# Designing an antibody Fv against an HRDC domain-containing protein

The target is an HRDC domain-containing protein from the Chryseobacterium group, possibly a single domain of it.

Target sequence: MKVKVFQIRISEEFLTADQNAINDFLEENDVMNTNSKLIEDEMNYWSVLISYQEKKSKPVSSKAVPISEEELSEEEMIIYNKLKDWRSEKAKESQLPAYIIFHNAHLLSIAKQKPSNLEDLEQINGLGKSKTEKYGTEIIEVLENA

Its site is largely acidic, comprising a short loop and nearby helices.

Starting Fv: VH: EVQLVESGGGLVQPGKSLKLSCEASGFNINDKAMHWVRQAPGRGLESVAYISNYGSTTKYADAVKGRFTVSRDNAKNLLFLQMNILKSEDTAMYYCARETRSLQYWGQGTMVTVSS VL: DIQMTQSPSSLPASLGDRVTINCQASQDVSNSLNWYQQKPGKAPKLLIYYKNNLADGVPSRFSGSGSGRDSSFTISSLESEDIGSYYCQQSRTSIVTFGPGTKLEIK

Here is the predicted structure of the unmutated complex.
């Protein structure tokens, strides 16, 4: 296990470059843990401590990899299961297959990100404005009751 | 019981800085989005800033972009608003609020007066 | 930002009256529209969330409705404790927007 520290400066001039540097590092390594703290100074920045292990294979893919159930914490898994229960009820009410309501991948992303409003929900990959308008407030209610 | 308590308000000259704090009790803020909302004397409510439950997303009203920074310390149950380059139009009561389905829990507010 | 309008700006009414306050958003906010009461010197209090749901502990004389960009808030029979200012608010976006407020006064 190795550690590395990044600074992500909060300014128009540096933010993109600093984010790119940490993102490249995350693609090249298996990350075990991250810790971050906002440092308030003349220029505010995130200090990010990453615990990692080097990958043996080359970093081949910048492709999005779907979130799996194994990546969820206990709290995230509880939310995911409540979202699946909600989807099952909606599927019965609508007489539709569950995957037409939402794919498992969508529910995993929702459980991970815990969007607070419809704008944030819309930003989840693969969610369209139509599903957000149709189900979004119910999803937020499930998250708030979890 | 759920409580939010703002502090750090006061009288300050234009161009100066002030940092507001909001202390939460009766709940853990780390799983809740938080807001700063202000109200100028005799005026309506105006949103100032938003921070997501993990702090990965922040948003600001146009009037304060580039001058104000919202942050959180989830381990200490604290929310902050750093206000730089203060203007007379920033004079207001500042509230912190917790989003549950909407803004159900509010603090009592802390008054900020920007005057020469 | 989503702009919110609200009418009337001031509303004198008698005890027992049915009171209605209207709100319009500059764009569709889906069901993400809420109503607040504010007493002088106090923080706002949530009354209605997501257009038509009563917040916990709110009397059933309060109700909300709406479709699209239009929403309304109703007090079925006005009581003396209902004096204050009322605000609609959209929560579809991370930066929320409040209406300009309606001051409710009892004659």
């Amino acid at each position: 296990m190795k550690v590395k520290v990044f600074q992500i400066r909060i300014s128009e001039e540096f933010l993109t470059a600093d984010q790119n540097a940490i993102n490249d590092f995350l693609e090249e390594n298996d990350v075990m843990n991250t810790n971050s703290k906002l440092i308030e100074d003349e220029m505010n920045y995130w200090s990010v401590l990453i615990s990692y292990q080097e990958k043996k294979s080359k970093p081949v893919s910048s492709k999005a990899v779907p979130i799996s159930e194994e990546e969820l914490s206990e709290e995230e898994m509880i939310i995911y299961n409540k979202l699946k229960d909600w989807r099952s009820e909606k599927a019965k009410e609508s007489q539709l297959p569950a995957y037409i309501i939402f794919h498992n991948a969508h529910l995993l992303s929702i459980a991970k990100q815990k969007p607070s409003n419809l704008e944030d929900l819309e930003q989840i990959n693969g969610l369209g404005k139509s599903k957000t308008e149709k189900y979004g407030t119910e999803i937020i209610e499930v998250l708030e009751n979890a | 019981e759920v409580q939010l308590v703002e502090s750090g308000g006061g009288l300050v000259q234009p161009g100066k800085s002030l940092k507001l704090s909001c202390e939460a009790s009766g709940f853990n803020i780390n799983d809740k989005a938080m807001h700063w909302v202000r109200q100028a004397p005799g005026r309506g409510l105006e949103s100032v800033a938003y921070i997501s439950n993990y702090g990965s997303t922040t948003k600001y009203a146009d009037a304060v972009k580039g001058r104000f920074t919202v942050s959180r310390d989830n381990a200490k149950n604290l929310l902050f608003l750093q206000m730089n380059i203060l203007k007379s139009e920033d004079t207001a009561m500042y509230y912190c609020a917790r989003e549950t389905r909407s803004l159900q829990y509010w603090g009592q507010g802390t008054m900020v007066t920007v005057s020469s | 930002d989503i702009q919110m309008t609200q009418s009337p700006s001031s509303l004198p009414a008698s005890l027992g009256d049915r009171v209605t306050i209207n709100c319009q958003a500059s764009q569709d906010v889906s069901n993400s529209l809420n109503w607040y009461q504010q007493k002088p010197g106090k923080a706002p209090k949530l009354l209605i969330y997501y257009k038509n749901n009563l917040a916990d502990g709110v009397p059933s004389r309060f109700s909300g409705s709406g479709s699209g960009r239009d929403s309304s808030f109703t007090i079925s029979s006005l009581e003396s404790e209902d004096i204050g200012s009322y605000y609609c608010q959209q929560s579809r976006t991370s930066i929320v927007t409040f209406g300009p407020g309606t001051k409710l006064e009892i004659k």

Binder residues are marked HC (heavy chain) or LC (light chain) and numbered sequentially along each chain; unmarked residues are the target's. The site lies within Q113–N145, with the loop at K114–N117.

All structures and binding effects here are computed, not measured. Each candidate is built on and compared with the template, the best design so far.

## LC N31H, LC Y50V, LC R92Q

Problem: What follows from one replacement in each light-chain CDR?

Solution: The modelled interaction gets much weaker, with no reliable pose. In the template, LC N31 grazes T137, LC Y50 rests against it, and LC R92 forms salt bridges with E122 and E133. Losing the ring or the charge may matter.

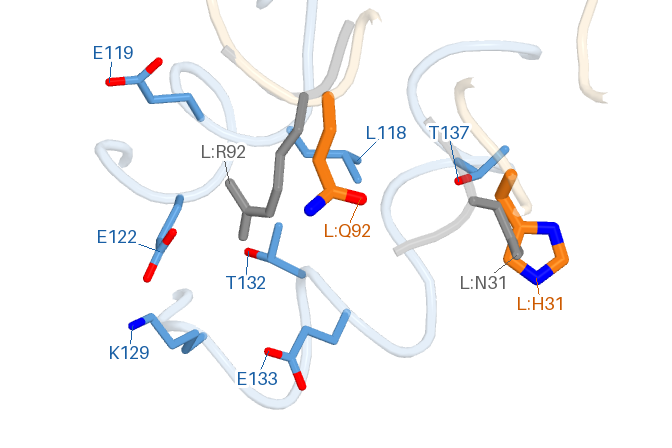
LC R92Q and LC N31H near E122, E133 and T137, with old side chains gray, new ones orange and target residues blue. The close-ups each come from a single predicted structure, whose polar contacts are dashed; the text goes by what most predictions agree on, which may be fewer bonds.

## LC S30M, LC T93S, LC S94M

Problem: How do methionines in CDR-L1 and CDR-L3 fare alongside a new serine?

Solution: The predicted effect is strongly negative, and placement is uncertain. Originally, LC S30 brushes L118 and E133, LC T93 lies against E119, and LC S94 hydrogen-bonds to E119 and D120. Methionine may suit that polar patch poorly.

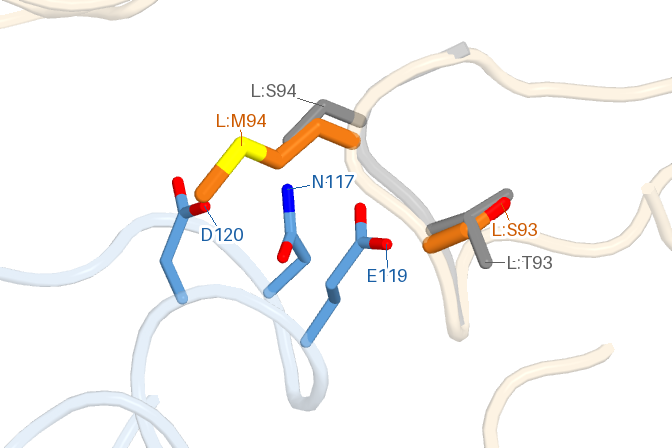
LC S94M and LC T93S, overlaid on the template's pose, near N117, E119 and D120.

## HC Y50F, HC G55R, LC N31K

Problem: What if CDR-H2 loses a hydroxyl while it and CDR-L1 gain positive charge?

Solution: Predicted binding weakens greatly, leaving no dependable pose. Phenylalanine cannot make the hydrogen bond from HC Y50 to D120. The charges replace HC G55, which lacks a steady partner, and LC N31, which only skims T137.

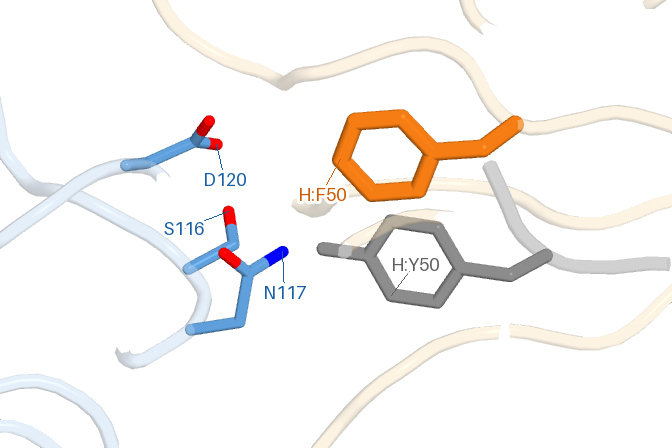
HC Y50F near S116, N117 and D120.

## LC S32Y

Problem: What does a ring do at this CDR-L1 position?

Solution: The modelled interaction becomes far weaker. Serine lightly touches L118 and T137, while tyrosine yields no trustworthy pose, perhaps for lack of room.

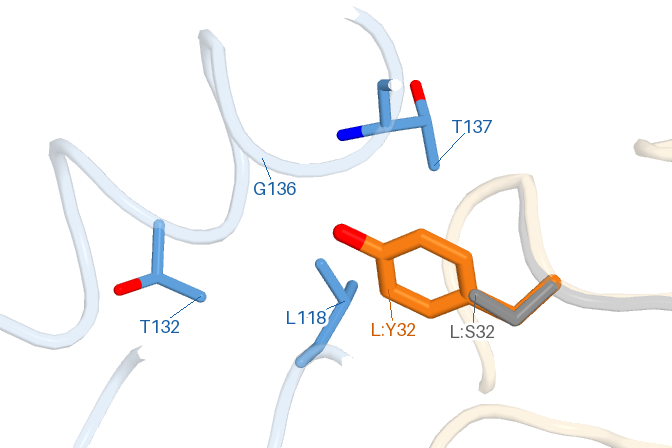
LC S32Y, overlaid on the template's pose, near L118 and T137.

## HC A33S, LC Y49R, LC R92K

Problem: How do a CDR-H1 serine, a framework arginine and a CDR-L3 lysine combine?

Solution: Their predicted effect is very negative, with the pose unresolved. HC A33 and LC Y49 only graze S116 and E141, respectively, whereas LC R92 engages L118, E119, E122 and E133. Keeping its charge is not enough in this combination.

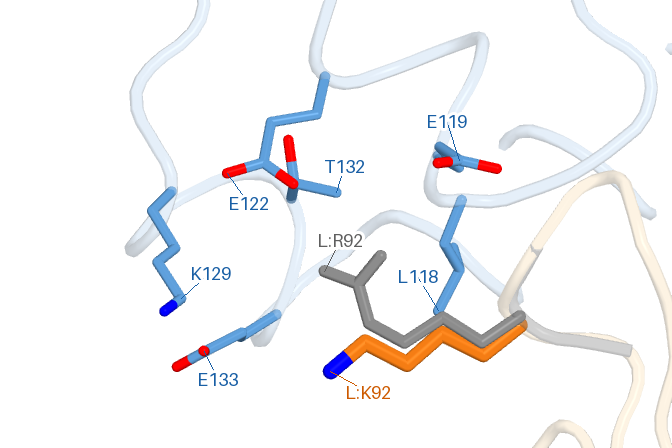
LC R92K near L118, E122 and E133.

## HC S52K

Problem: What happens when a CDR-H2 serine becomes lysine?

Solution: The modelled interaction gets much stronger, and this candidate becomes the template. Serine has no steady contact, but lysine hydrogen-bonds to the backbone of Q113 and K114, probably because its long side chain reaches their carbonyls.

Hydrogen bonds also appear from HC Y50 to S116, HC N53 to the K114 backbone, and LC S30 to the E133 backbone. LC S94 loses its bond to D120.

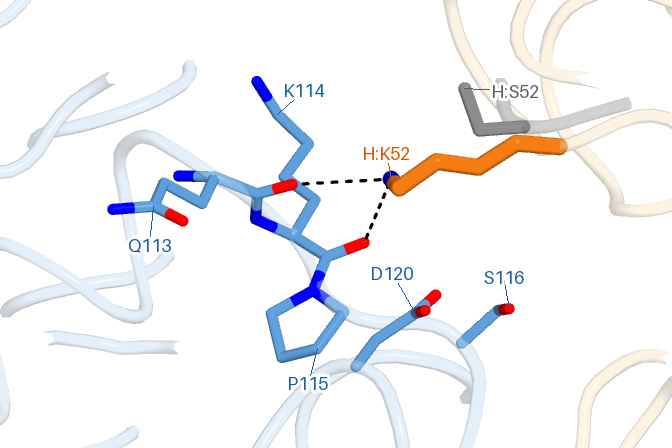
HC S52K near Q113, K114 and S116.

## HC A33S

Problem: What does the CDR-H1 hydroxyl do alone?

Solution: The predicted effect is neutral, so the template stays. A faint contact with S116 becomes a hydrogen bond, but LC S30 loses its bond to E133, possibly cancelling the gain.

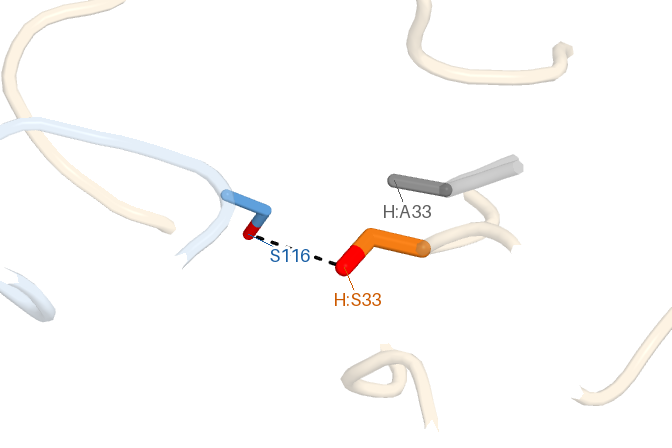
HC A33S beside S116.

## HC E99Q, HC T100F, LC R92Y

Problem: What if CDR-H3 and CDR-L3 each shed a charge and gain a ring?

Solution: The predicted effect is positive, and all three replacements enter the template. HC E99 and HC T100 scarcely reach the target. Now HC Q99 hydrogen-bonds to E144 and the S116 backbone, plausibly easing repulsion between acids, and HC F100 rests against E144 and N145. HC R101 adds a backbone hydrogen bond to E144.

LC Y92 keeps arginine's backbone bonds with L118 and E119 and lies against both, trading the E122 and E133 salt bridges for a hydrogen bond to E122. Salt bridges from HC K32 to E144 and HC K59 to E119 also disappear. No single replacement can take the credit.

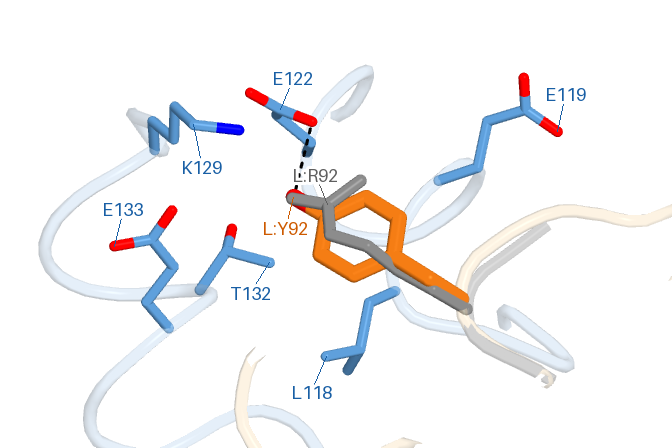
LC R92Y near L118, E119 and E122.

## HC Y50R

Problem: How does a CDR-H2 arginine fare at this acidic site?

Solution: The modelled interaction is much weaker. Arginine exchanges tyrosine's hydrogen bond to S116 for a salt bridge with D120, while bonds from HC N53 to K114 and LC S94 to E119 vanish. The new charge pair seems to unsettle the wider network.

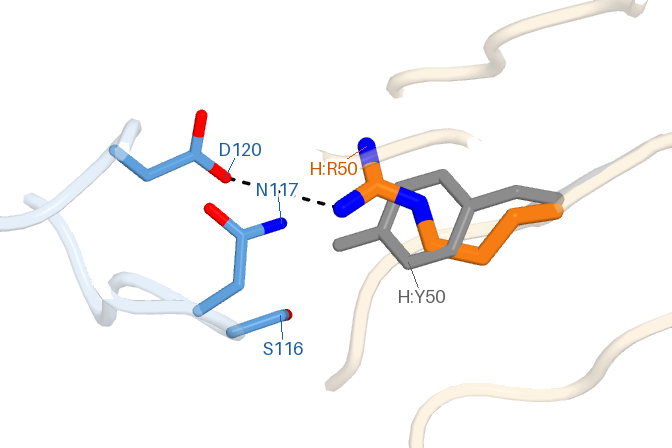
HC Y50R near S116 and D120, with the template overlaid on the new pose.

## HC Y50R, HC F100K, LC Y92W

Problem: What if a CDR-H3 lysine and a CDR-L3 tryptophan join that arginine?

Solution: A large negative effect is predicted. HC R50 bonds to both S116 and D120, but HC K100 hardly meets E144 and N145, where phenylalanine sat closely. LC W92 extends to T132 and E133 yet loses the E122 hydrogen bond. Any of the three could contribute.

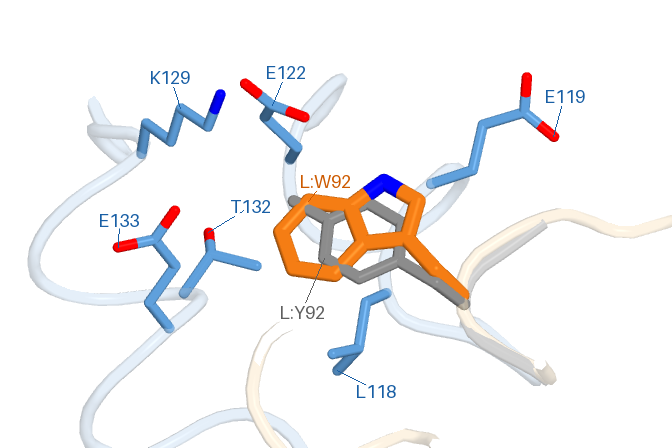
LC Y92W near E122, T132 and E133.

## LC Y49N, LC Y92S, LC T93I

Problem: What comes of shrinking framework and CDR-L3 tyrosines while adding isoleucine?

Solution: Predicted binding gets far weaker, and no convincing pose emerges. In the template, LC Y49 skims E141 and LC T93 meets E119. Removing the LC Y92 ring from L118 and E119 is a plausible, unproven cause.

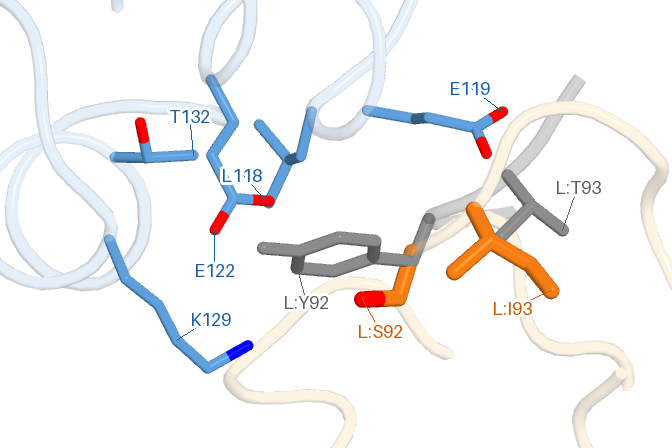
LC Y92S and LC T93I, overlaid on the template's pose, near L118, E119 and E122.

## HC Y54R, LC Y49F, LC S94T

Problem: How does a CDR-H2 arginine combine with conservative framework and CDR-L3 replacements?

Solution: The modelled interaction weakens sharply. HC Y54 lies against K114, whereas arginine pairs with E75, outside the site. LC T94 keeps the hydrogen bond to N117 but loses the backbone bond to E119. LC F49 loses a faint contact with E141, and HC R101 stops packing there. These losses may outweigh the new salt bridge.

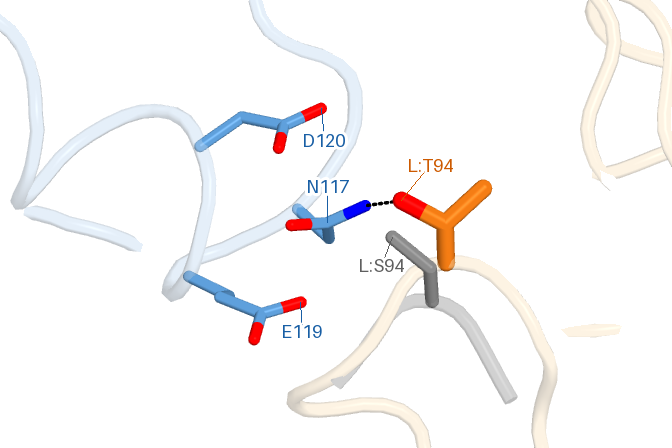
LC S94T near N117, E119 and D120.

## LC T93Y

Problem: What does a second tyrosine do in CDR-L3?

Solution: Predicted binding is essentially unchanged, and the template stands. Both side chains lean on E119, and HC K59 regains its salt bridge there without evident benefit.

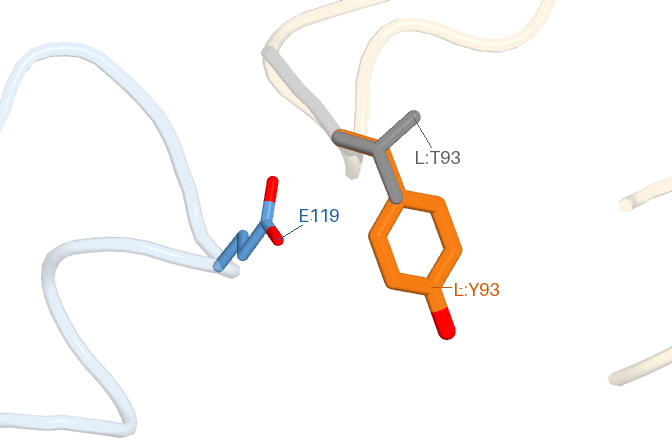
LC T93Y beside E119.

## HC Y50N, LC D28R, LC S32L

Problem: What if CDR-H2 loses a ring while CDR-L1 reverses a charge and gains leucine?

Solution: The predicted effect is heavily negative, with no secure pose. Replacing LC D28 should relieve repulsion with E133, but HC N50 may miss tyrosine's bond to S116, and LC L32 may crowd L118 and T137.

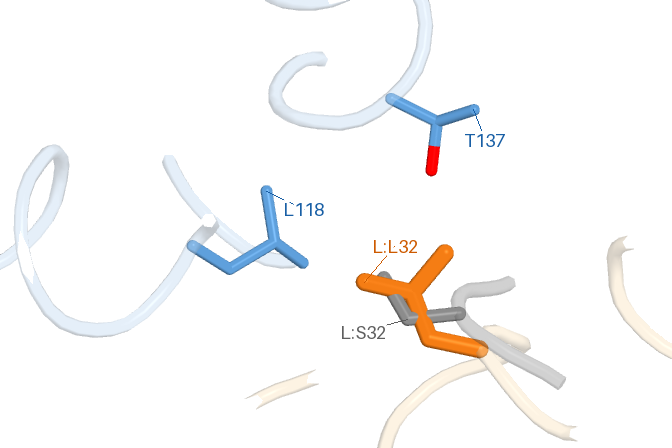
LC S32L near L118 and T137.

## HC F100Q

Problem: What happens when an amide replaces the CDR-H3 ring?

Solution: The modelled interaction stays about level, so the template keeps phenylalanine. Packing against E144 and N145 gives way to a hydrogen bond with N145, apparently an even trade.

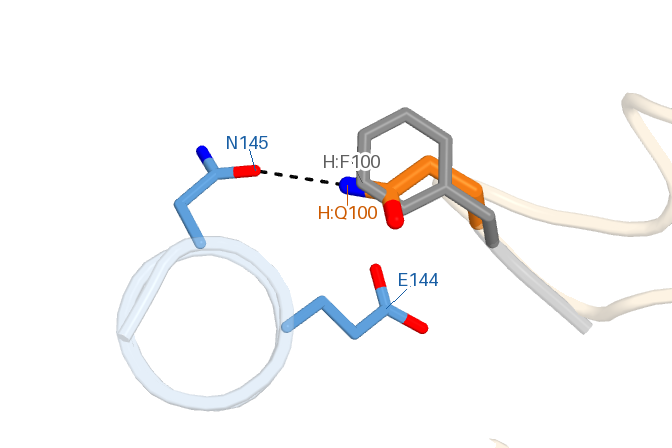
HC F100Q near E144 and N145.

## HC S52K, HC E99Q, HC T100F and LC R92Y together

The best design carries these four replacements, and its modelled interaction is much stronger than the starting Fv's, with a confidently predicted interface.

Final Fv: VH: EVQLVESGGGLVQPGKSLKLSCEASGFNINDKAMHWVRQAPGRGLESVAYIKNYGSTTKYADAVKGRFTVSRDNAKNLLFLQMNILKSEDTAMYYCARQFRSLQYWGQGTMVTVSS VL: DIQMTQSPSSLPASLGDRVTINCQASQDVSNSLNWYQQKPGKAPKLLIYYKNNLADGVPSRFSGSGSGRDSSFTISSLESEDIGSYYCQQSYTSIVTFGPGTKLEIK

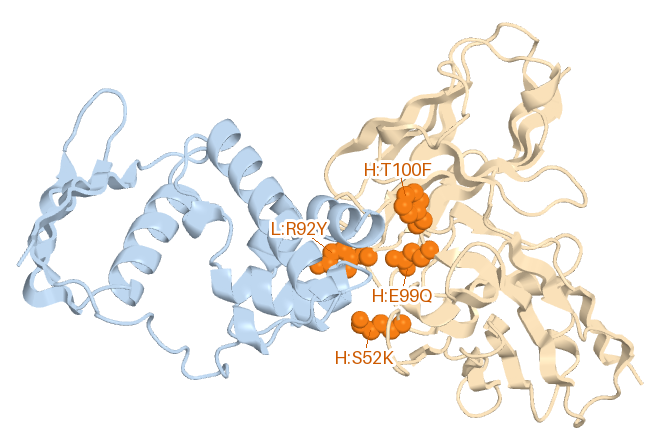
The final complex, with the target pale blue, the binder pale orange and replaced side chains as orange spheres.

Around the target's loop, the predictions favor hydrogen bonding: above all a long donor at HC K52, supported by HC Y50 and HC N53, with HC Y54 against K114. Near E141–N145, they favor neutral HC Q99, basic HC R101, and phenylalanine or glutamine at HC 100. Along N117–E122, they favor the ring and hydroxyl of LC Y92, threonine or tyrosine at LC 93, and small, polar LC S94.

The clearest things to avoid are arginine at HC 50 and tyrosine at LC 32; other losses come from combined replacements, so their causes are less certain. Even at this acidic site, the predictions appear to reward well-placed hydrogen bonds and packing over extra salt bridges.